Target, an LprI family lysozyme inhibitor from an unclassified Erwinia: MKLSFTLLATIGMFFSCNSLASDLNITENSEVLDCISKYGEENAECFSNLNEKTERKLILSFDSKLTQISNFDYEKWWMGSQEQKEDMISSFKKNQNEWKIYRNDYCQIASTAAENTHSYAGSMLSCIINMNKKRIDEINMINP

Starting nanobody, numbered sequentially along its chain: EVQLVESGGGLVQAGGSLRLSCVASGITFTKFLTAWYRQPPGNERDWVATIEGKGAYYADSVKGRFTVSRDNAKNTLYLQMNSLEPEDTATYYCWDLINNIWGQGTLVTVSS

Predicted starting complex, target first:
Amino acid sequence: MKLSFTLLATIGMFFSCNSLASDLNITENSEVLDCISKYGEENAECFSNLNEKTERKLILSFDSKLTQISNFDYEKWWMGSQEQKEDMISSFKKNQNEWKIYRNDYCQIASTAAENTHSYAGSMLSCIINMNKKRIDEINMINP
Amino acid sequence: EVQLVESGGGLVQAGGSLRLSCVASGITFTKFLTAWYRQPPGNERDWVATIEGKGAYYADSVKGRFTVSRDNAKNTLYLQMNSLEPEDTATYYCWDLINNIWGQGTLVTVSS
Repeated sequence: MKLSFTLLATIGMFFSCNSLASDLNITENSEVLDCISKYGEENAECFSNLNEKTERKLILSFDSKLTQISNFDYEKWWMGSQEQKEDMISSFKKNQNEWKIYRNDYCQIASTAAENTHSYAGSMLSCIINMNKKRIDEINMINP
Repeated sequence: EVQLVESGGGLVQAGGSLRLSCVASGITFTKFLTAWYRQPPGNERDWVATIEGKGAYYADSVKGRFTVSRDNAKNTLYLQMNSLEPEDTATYYCWDLINNIWGQGTLVTVSS
């Protein structure tokens, strides 16, 4: 009967909208939008708390992985050595510092449309949060 | 280590002028969003002015009287405050969003 067609169309539209919005907008973040809706685009305290929260999660992920590498028995590698493990550790630290520079530059590029507007701070912070979440996933893929 | 240090506060008569400075160490200001906030005695911190990239914008209460600027060679953010009023009495802070760093503040007192 006619009810079955209406139900299927509604479900299809709902899933499509959610997936597309999430995947395309590095400068949009729901936590940042919540800060803006509650306190305005020029808020400092809400944005400062979100920045601290995302940076803490990234630091914890990096330190946890670094500890995992440091505790790994390098003799389990083919022809493994302490120097090879130490080089992995130093390269990982260097890579993380270079990635933070890349992230900041990337987010400035992505926020170009918001330049000279009250939306710039929210755009930058949204991008930083989203980039940090992706980096945490990348860090988790590194296995000694 | 990244630090922000405000200076240039003091006691000034109404109608007078002051220039505040915020010096950054450990980073370069040229690419970061920075802003001035102020905290009047016994009140919450209020937004004053923001400078980012190529633009500057102001709270309605200071528009036309205050000017924010940046000197990249000196790694310094400025707030030029003209036609000061007693209502401008506050501790003034600079903030860098990307590094999430506040300065310690500089006190401005405007006497009638």

All structures and binding outcomes here are computational predictions, and none was measured.

## Step 1: E52T

Binder E52, in CDR2, lay against target E115 and Y120 and hydrogen-bonded to the backbone of N116. Predicted affinity for E52T was higher than for the starting design, making it the reference, the design to build on and beat.

Threonine kept both packing contacts and bonded to target N116, while binder F32 gained contact with target M124. Removing a negative charge beside target E115 probably helped.

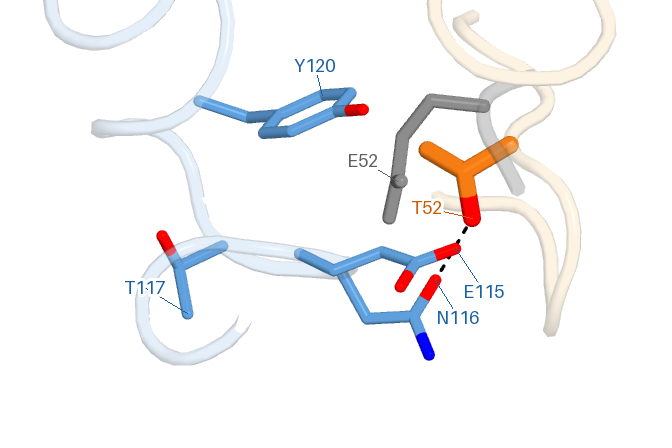
E52T near target E115, N116, T117 and Y120, with the old side chain gray, the new one orange and target residues blue. Each close-up shows one of several predicted models, with close polar atoms joined by dashes; the text goes by what most predictions agree on, which may be fewer bonds.

## Step 2: F32Y/G53P

Binder F32, in CDR1, rested on target Q108, Y120 and M124, while binder G53 grazed target E115. The computed binding call for F32Y/G53P was a gain, and both substitutions were kept.

Y32 packed against target N104, Q108 and M124 and hydrogen-bonded to D105, which also formed a salt bridge with binder K31. P53 only brushed target Y120. The added hydroxyl may have anchored CDR1, and proline may have stiffened CDR2, but their effects were not separated.

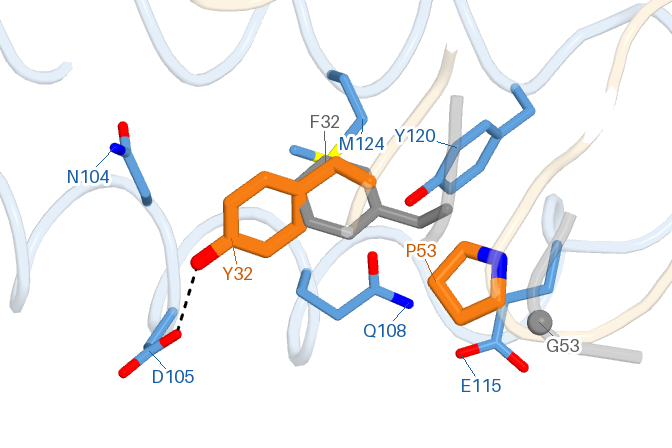
F32Y/G53P with target N104, D105, Q108, E115, Y120 and M124.

## Step 3: T52Q/Y57N

Binder T52 now contacted target Y120, and binder Y57 covered target T117 and H118, bonding to the T117 backbone. The T52Q/Y57N variant was predicted to bind better and became the reference.

Q52 retained the packing and hydrogen-bonded to the backbones of target N116 and T117, whereas N57 made only glancing contact. Glutamine's longer reach plausibly outweighed the lost tyrosine contacts, though neither substitution was tested alone.

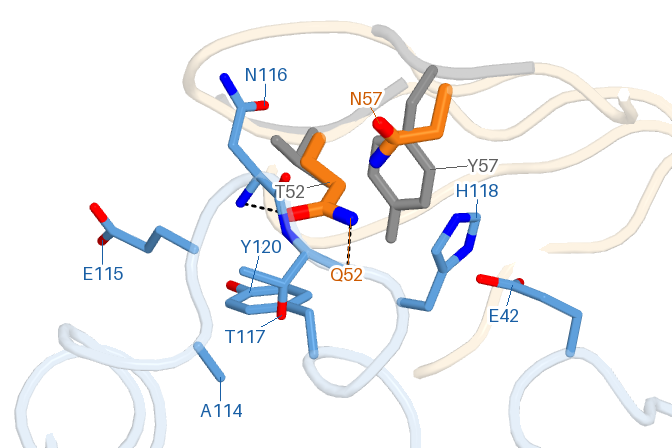
T52Q/Y57N with target N116, T117, H118 and Y120.

## Step 4: Y32N

Binder Y32 sat against target N104, Q108 and M124 and bonded to D105. In the prediction, Y32N seemed to diminish affinity greatly, so the reference stood.

Asparagine scarcely reached target Q108. New contacts from binder K31 to target Q108 and binder I98 to target M124 did not compensate. A small polar group apparently could not replace a ring that both supplied packing and carried a hydroxyl to target D105.

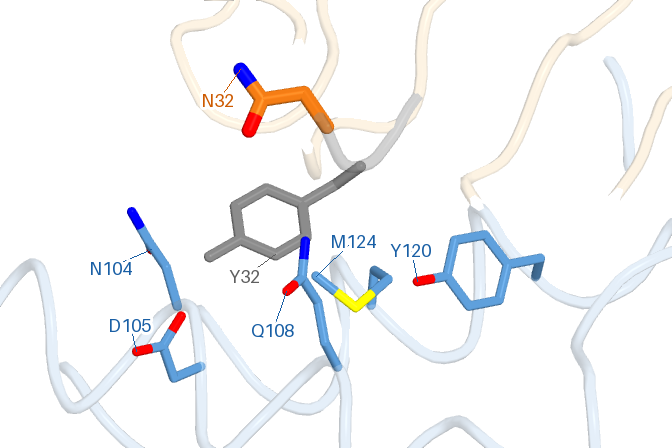
Y32N with target N104, D105, Q108 and M124.

## Step 5: Q52L/N57D

Binder Q52 bonded to the backbones of target N116 and T117, and binder N57 skimmed the same loop. Modelled affinity for Q52L/N57D was far lower than for the reference, and the pair was dropped.

Leucine still touched target Y120, but its side chain could form no hydrogen bonds. D57 brought a negative charge near target E42, and binder Y32 lost its bond to target D105. Both lost bonds and repulsion probably contributed.

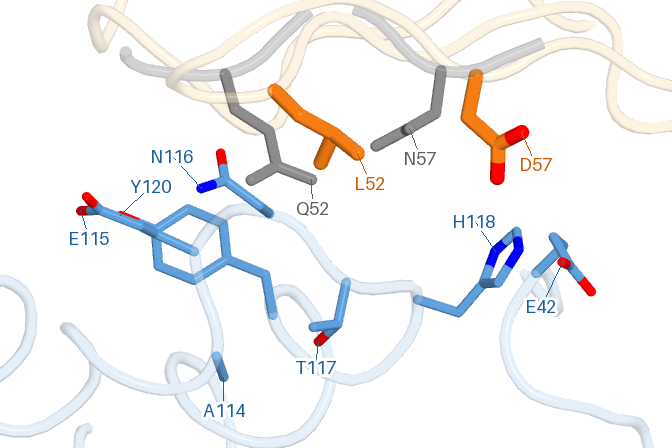
Q52L/N57D with target E42, N116, T117 and Y120.

## Step 6: Y32V/G55L

Binder Y32 engaged target N104, D105, Q108 and M124, while the backbone of binder G55 bonded to target N116. The computed call for Y32V/G55L was a large loss, and neither was kept.

Valine found no stable contact, and L55 leaned on target N116 without the backbone bond. Losing tyrosine could explain the result, so leucine's own cost remained unclear.

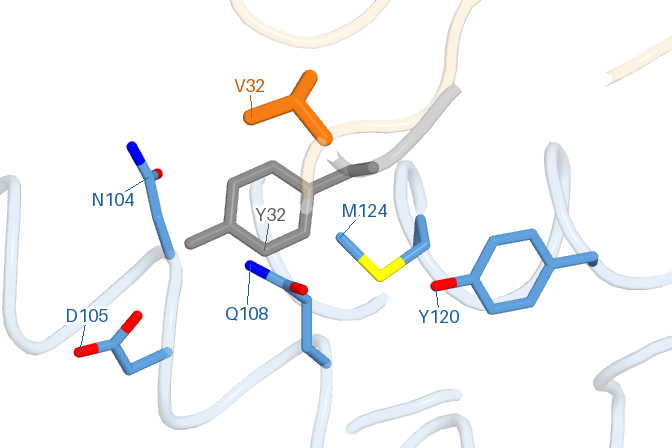
Y32V with target N104, D105, Q108 and M124.

## Step 7: T50H/K54R

In CDR2, binder T50 hardly touched target E42, while binder K54 lay against target E115 and made a backbone bond to N116. The T50H/K54R variant was expected to bind better and became the reference.

H50 packed against target E42 and R54 formed a salt bridge with target E115, although binder W47 lost its hydrogen bond to E42. Fuller engagement of these acidic residues was the likely benefit, from either substitution or both.

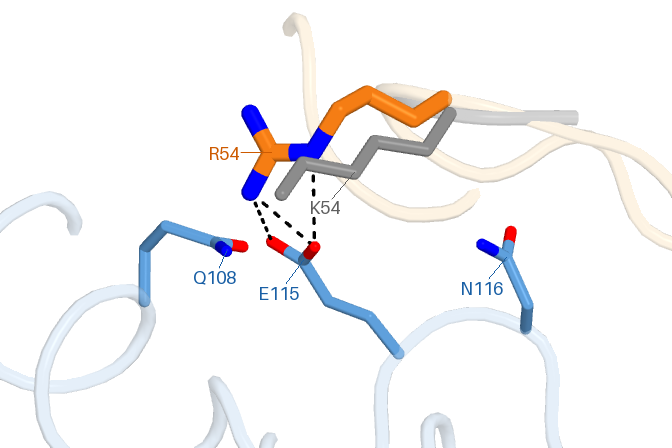
K54R with target Q108, E115 and N116.

## Step 8: P53K/L97D

Binder P53 now rested on target Y120. Binder L97, in CDR3, touched target A121 and made a backbone bond to N51. P53K/L97D seemed to diminish predicted affinity severely and was discarded.

The variant could not be placed reliably on the target, leaving its contacts unknown. Aspartate would plausibly be costly near hydrophobic target F47, M124 and L125, and losing proline may have added to the damage.

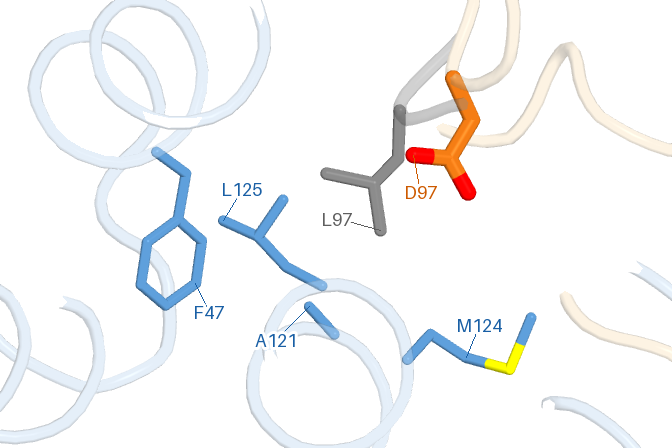
L97D, with the variant overlaid on the earlier design's pose, near target F47, A121, M124 and L125.

## Step 9: Y32H/W95L

Binder Y32 now bonded to both the side chain and backbone of target D105, and binder W95 lay on target S48. Predicted affinity for Y32H/W95L was far lower, leaving the reference unchanged.

Histidine held no consistent contact, leucine only grazed target A44 and S48, and binder K31 lost its salt bridge. Both replacements were probably too small to span the gaps.

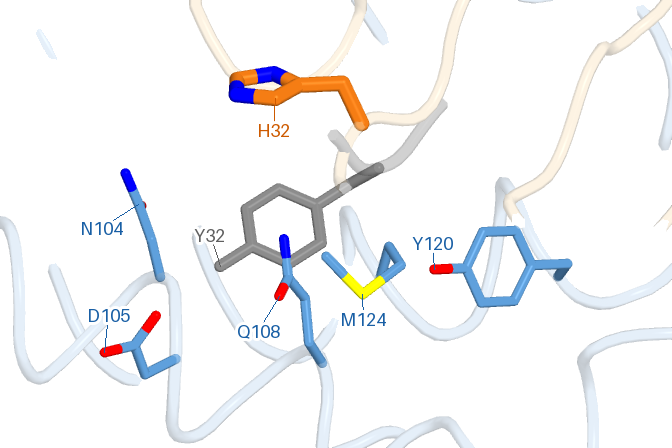
Y32H with target N104, D105, Q108 and M124.

## Step 10: Q52E/I98L

Binder Q52 held the backbones of target N116 and T117, while binder I98 touched target N104. The modelled binding call for Q52E/I98L was a large loss, and the pair was set aside.

Binder E52 lost the bond to target T117 and lay against E115. L98 added contacts with target M124 and I128, while binder E44 came close to target E45. Restoring the acid removed in step 1 was the likelier cause, though it was not isolated.

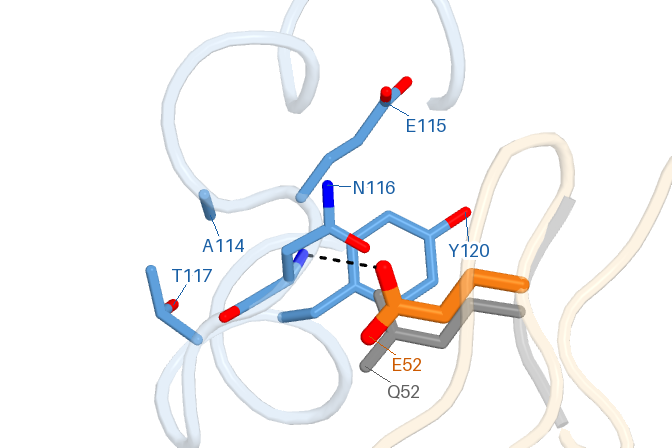
Q52E with target E115, N116, T117 and Y120.

## Step 11: Y32T/R54I

Binder Y32 bonded to target D105, and binder R54 paired with target E115. The Y32T/R54I variant was predicted to bind far worse and was not kept.

Threonine just brushed target Q108, while isoleucine contacted target E115 and N116 without offering a charge. The salt bridge from binder K31 also disappeared. Weaker pairing with both target acids probably explained the decline.

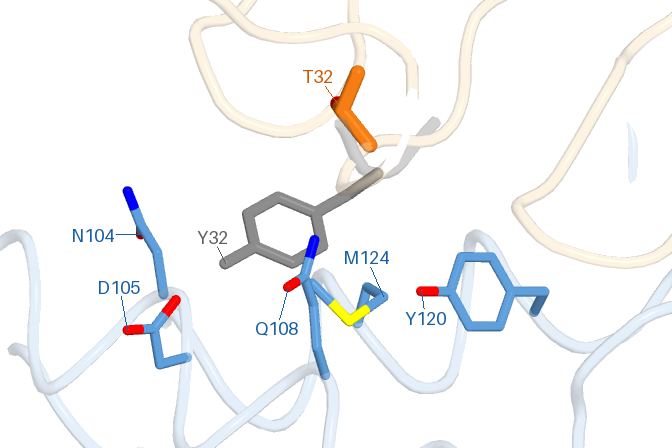
Y32T with target N104, D105, Q108 and M124.

## Step 12: L97H

Binder L97 sat on target A121 and bonded through its backbone to target N51. L97H seemed to diminish computed affinity sharply, so leucine stayed.

Histidine kept both interactions, so its direct contacts did not explain the result. Elsewhere, binder Y32 lost target M124 and binder H50 lost target E42. A rigid, polar ring may have fitted this hydrophobic patch poorly and shifted the binder.

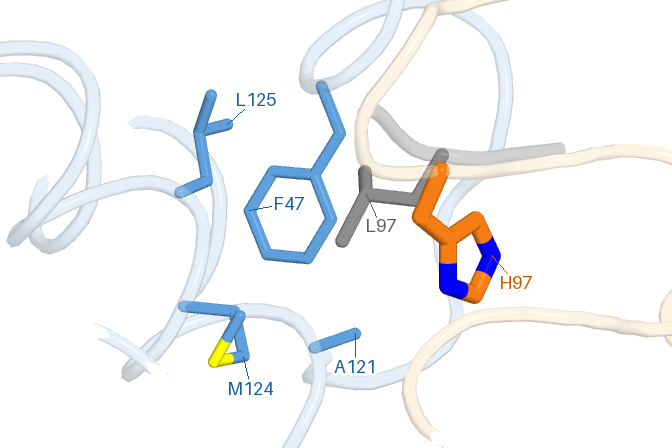
L97H with target F47, A121, M124 and L125.

## Step 13: Q52N/P53H

Binder Q52 and P53 both touched target Y120, with the glutamine also bonding to target N116 and T117. Expected affinity for Q52N/P53H was lower, and the reference held.

Both new residues hydrogen-bonded to target E115 instead, N52 to its backbone, and neither packed against target Y120. The new bonds apparently did not repay what was lost, perhaps because asparagine lacked glutamine's reach.

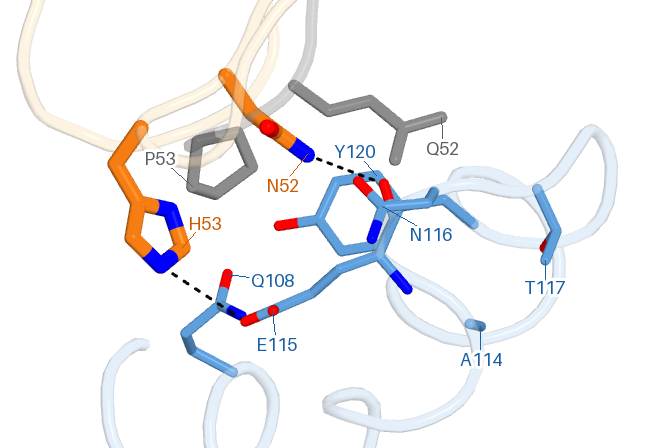
Q52N/P53H with target E115, N116, T117 and Y120.

## Step 14: G55Q/N100Y

Binder G55 made a backbone bond to target N116. Binder N100 bonded to the side chain and backbone of target S48 and touched N51. The predicted call for G55Q/N100Y was a large loss, and both were dropped.

Y100 spread across target S48, N51, E52 and E55, and binder Q55 rested on target N116, but neither kept the hydrogen bonds. Broader contact seemed a poor exchange for well-placed polar bonds.

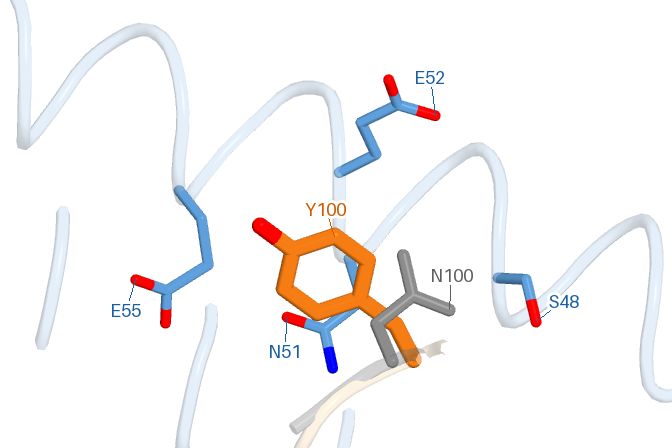
N100Y with target S48, N51, E52 and E55.

## Step 15: W95Y/I98L

In CDR3, binder W95 contacted target S48 and binder I98 contacted target N104. The W95Y/I98L variant was modelled to bind worse and was not carried forward.

Y95 only skimmed target S48 and N51, while L98 again extended to target M124 and I128. Binder K31 lost its salt bridge. Those losses may have outweighed leucine's extra packing, or leucine itself may have been unfavorable.

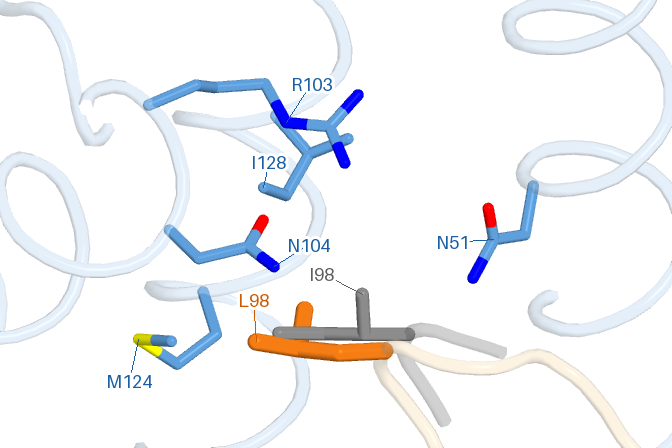
I98L with target N104, M124 and I128.

## Step 16: R54E/L97G

Binder R54 paired with target E115, and binder L97 lay on target A121. R54E/L97G seemed to diminish predicted affinity greatly, so the reference remained.

E54 made little contact, G97 kept only the backbone bond to target N51, and binder K31 lost its salt bridge. Reversing the charge near target E115 and emptying the hydrophobic patch were both plausible causes.

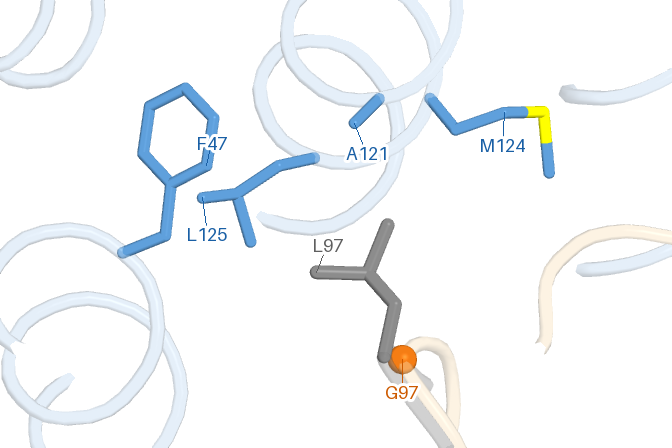
L97G with target F47, A121, M124 and L125.

## Step 17: Q52F/P53K

Binder Q52 bonded to the backbones of target N116 and T117, and binder P53 sat against target Y120. Computed affinity for Q52F/P53K was far lower, and neither was retained.

Phenylalanine covered target N116, T117 and Y120 without hydrogen bonds, while lysine scarcely reached target Q108 and E115. As in step 5, hydrophobic contact probably could not replace the amide, although losing proline may also have mattered.

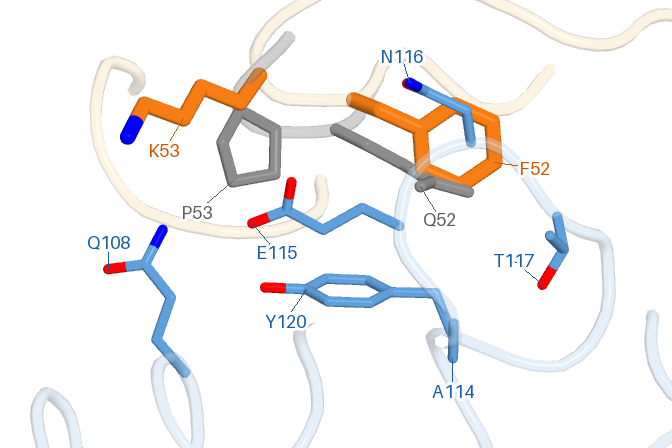
Q52F/P53K with target Q108, E115, N116, T117 and Y120.

## Step 18: L33G/R54K

Binder L33 packed against target Y120 and A121, and binder R54 paired with target E115. The predicted binding call for L33G/R54K was a large loss, and the reference stood.

Lysine preserved the salt bridge, whereas glycine only grazed target Y120, and binder H50 and W95 lost their packing. This pointed to the missing leucine as the main cost, without isolating it.

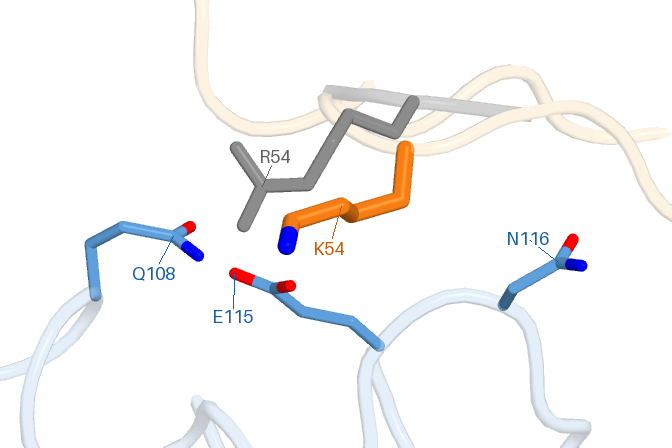
R54K with target Q108, E115 and N116.

## The resulting design

The best design came from step 7. It carried F32Y/T50H/E52Q/G53P/K54R/Y57N, had a confidently modelled interface, and was predicted to bind far better than the start.

Final sequence: EVQLVESGGGLVQAGGSLRLSCVASGITFTKYLTAWYRQPPGNERDWVAHIQPRGANYADSVKGRFTVSRDNAKNTLYLQMNSLEPEDTATYYCWDLINNIWGQGTLVTVSS

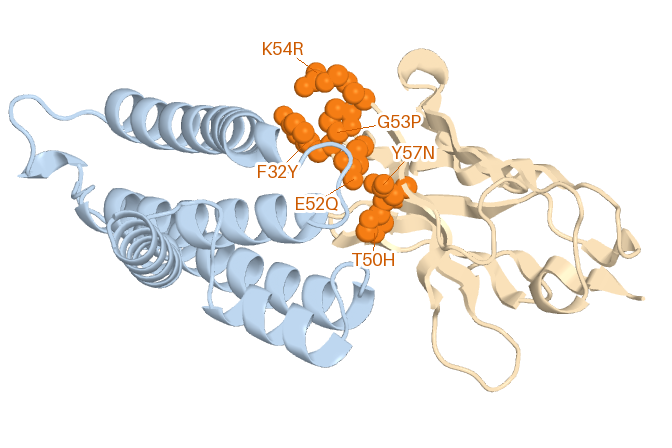
The whole final complex, with the target pale blue, the binder pale orange and side chains that differ from the start as orange spheres.

## What the predictions favored

The clearest preferences, each supported by a single substitution, were tyrosine at binder position 32, spanning target N104, D105, Q108 and M124, and leucine at binder 97, against target A121. Binder L33 and P53 supplied neighboring nonpolar contact with target Y120.

Around the target's E115 to T117 loop, the predictions favored a long neutral amide at binder 52, a positive charge at 54 and glycine at 55. Binder K31 paired with target D105, binder W95 and N100 held target S48, and binder H50 joined framework Y37, W47 and W102 around target E42 and A44. These assignments rested mostly on paired substitutions or on contacts alone.

The changes to avoid were smaller residues at binder 32, 33 or 95, acids at 52, 54 or 57, and polar residues or glycine at 97. Variants that traded hydrogen bonds for bulk at 52, 55 or 100 also fared poorly, so the predictions favored preserving those bonds over adding contact area.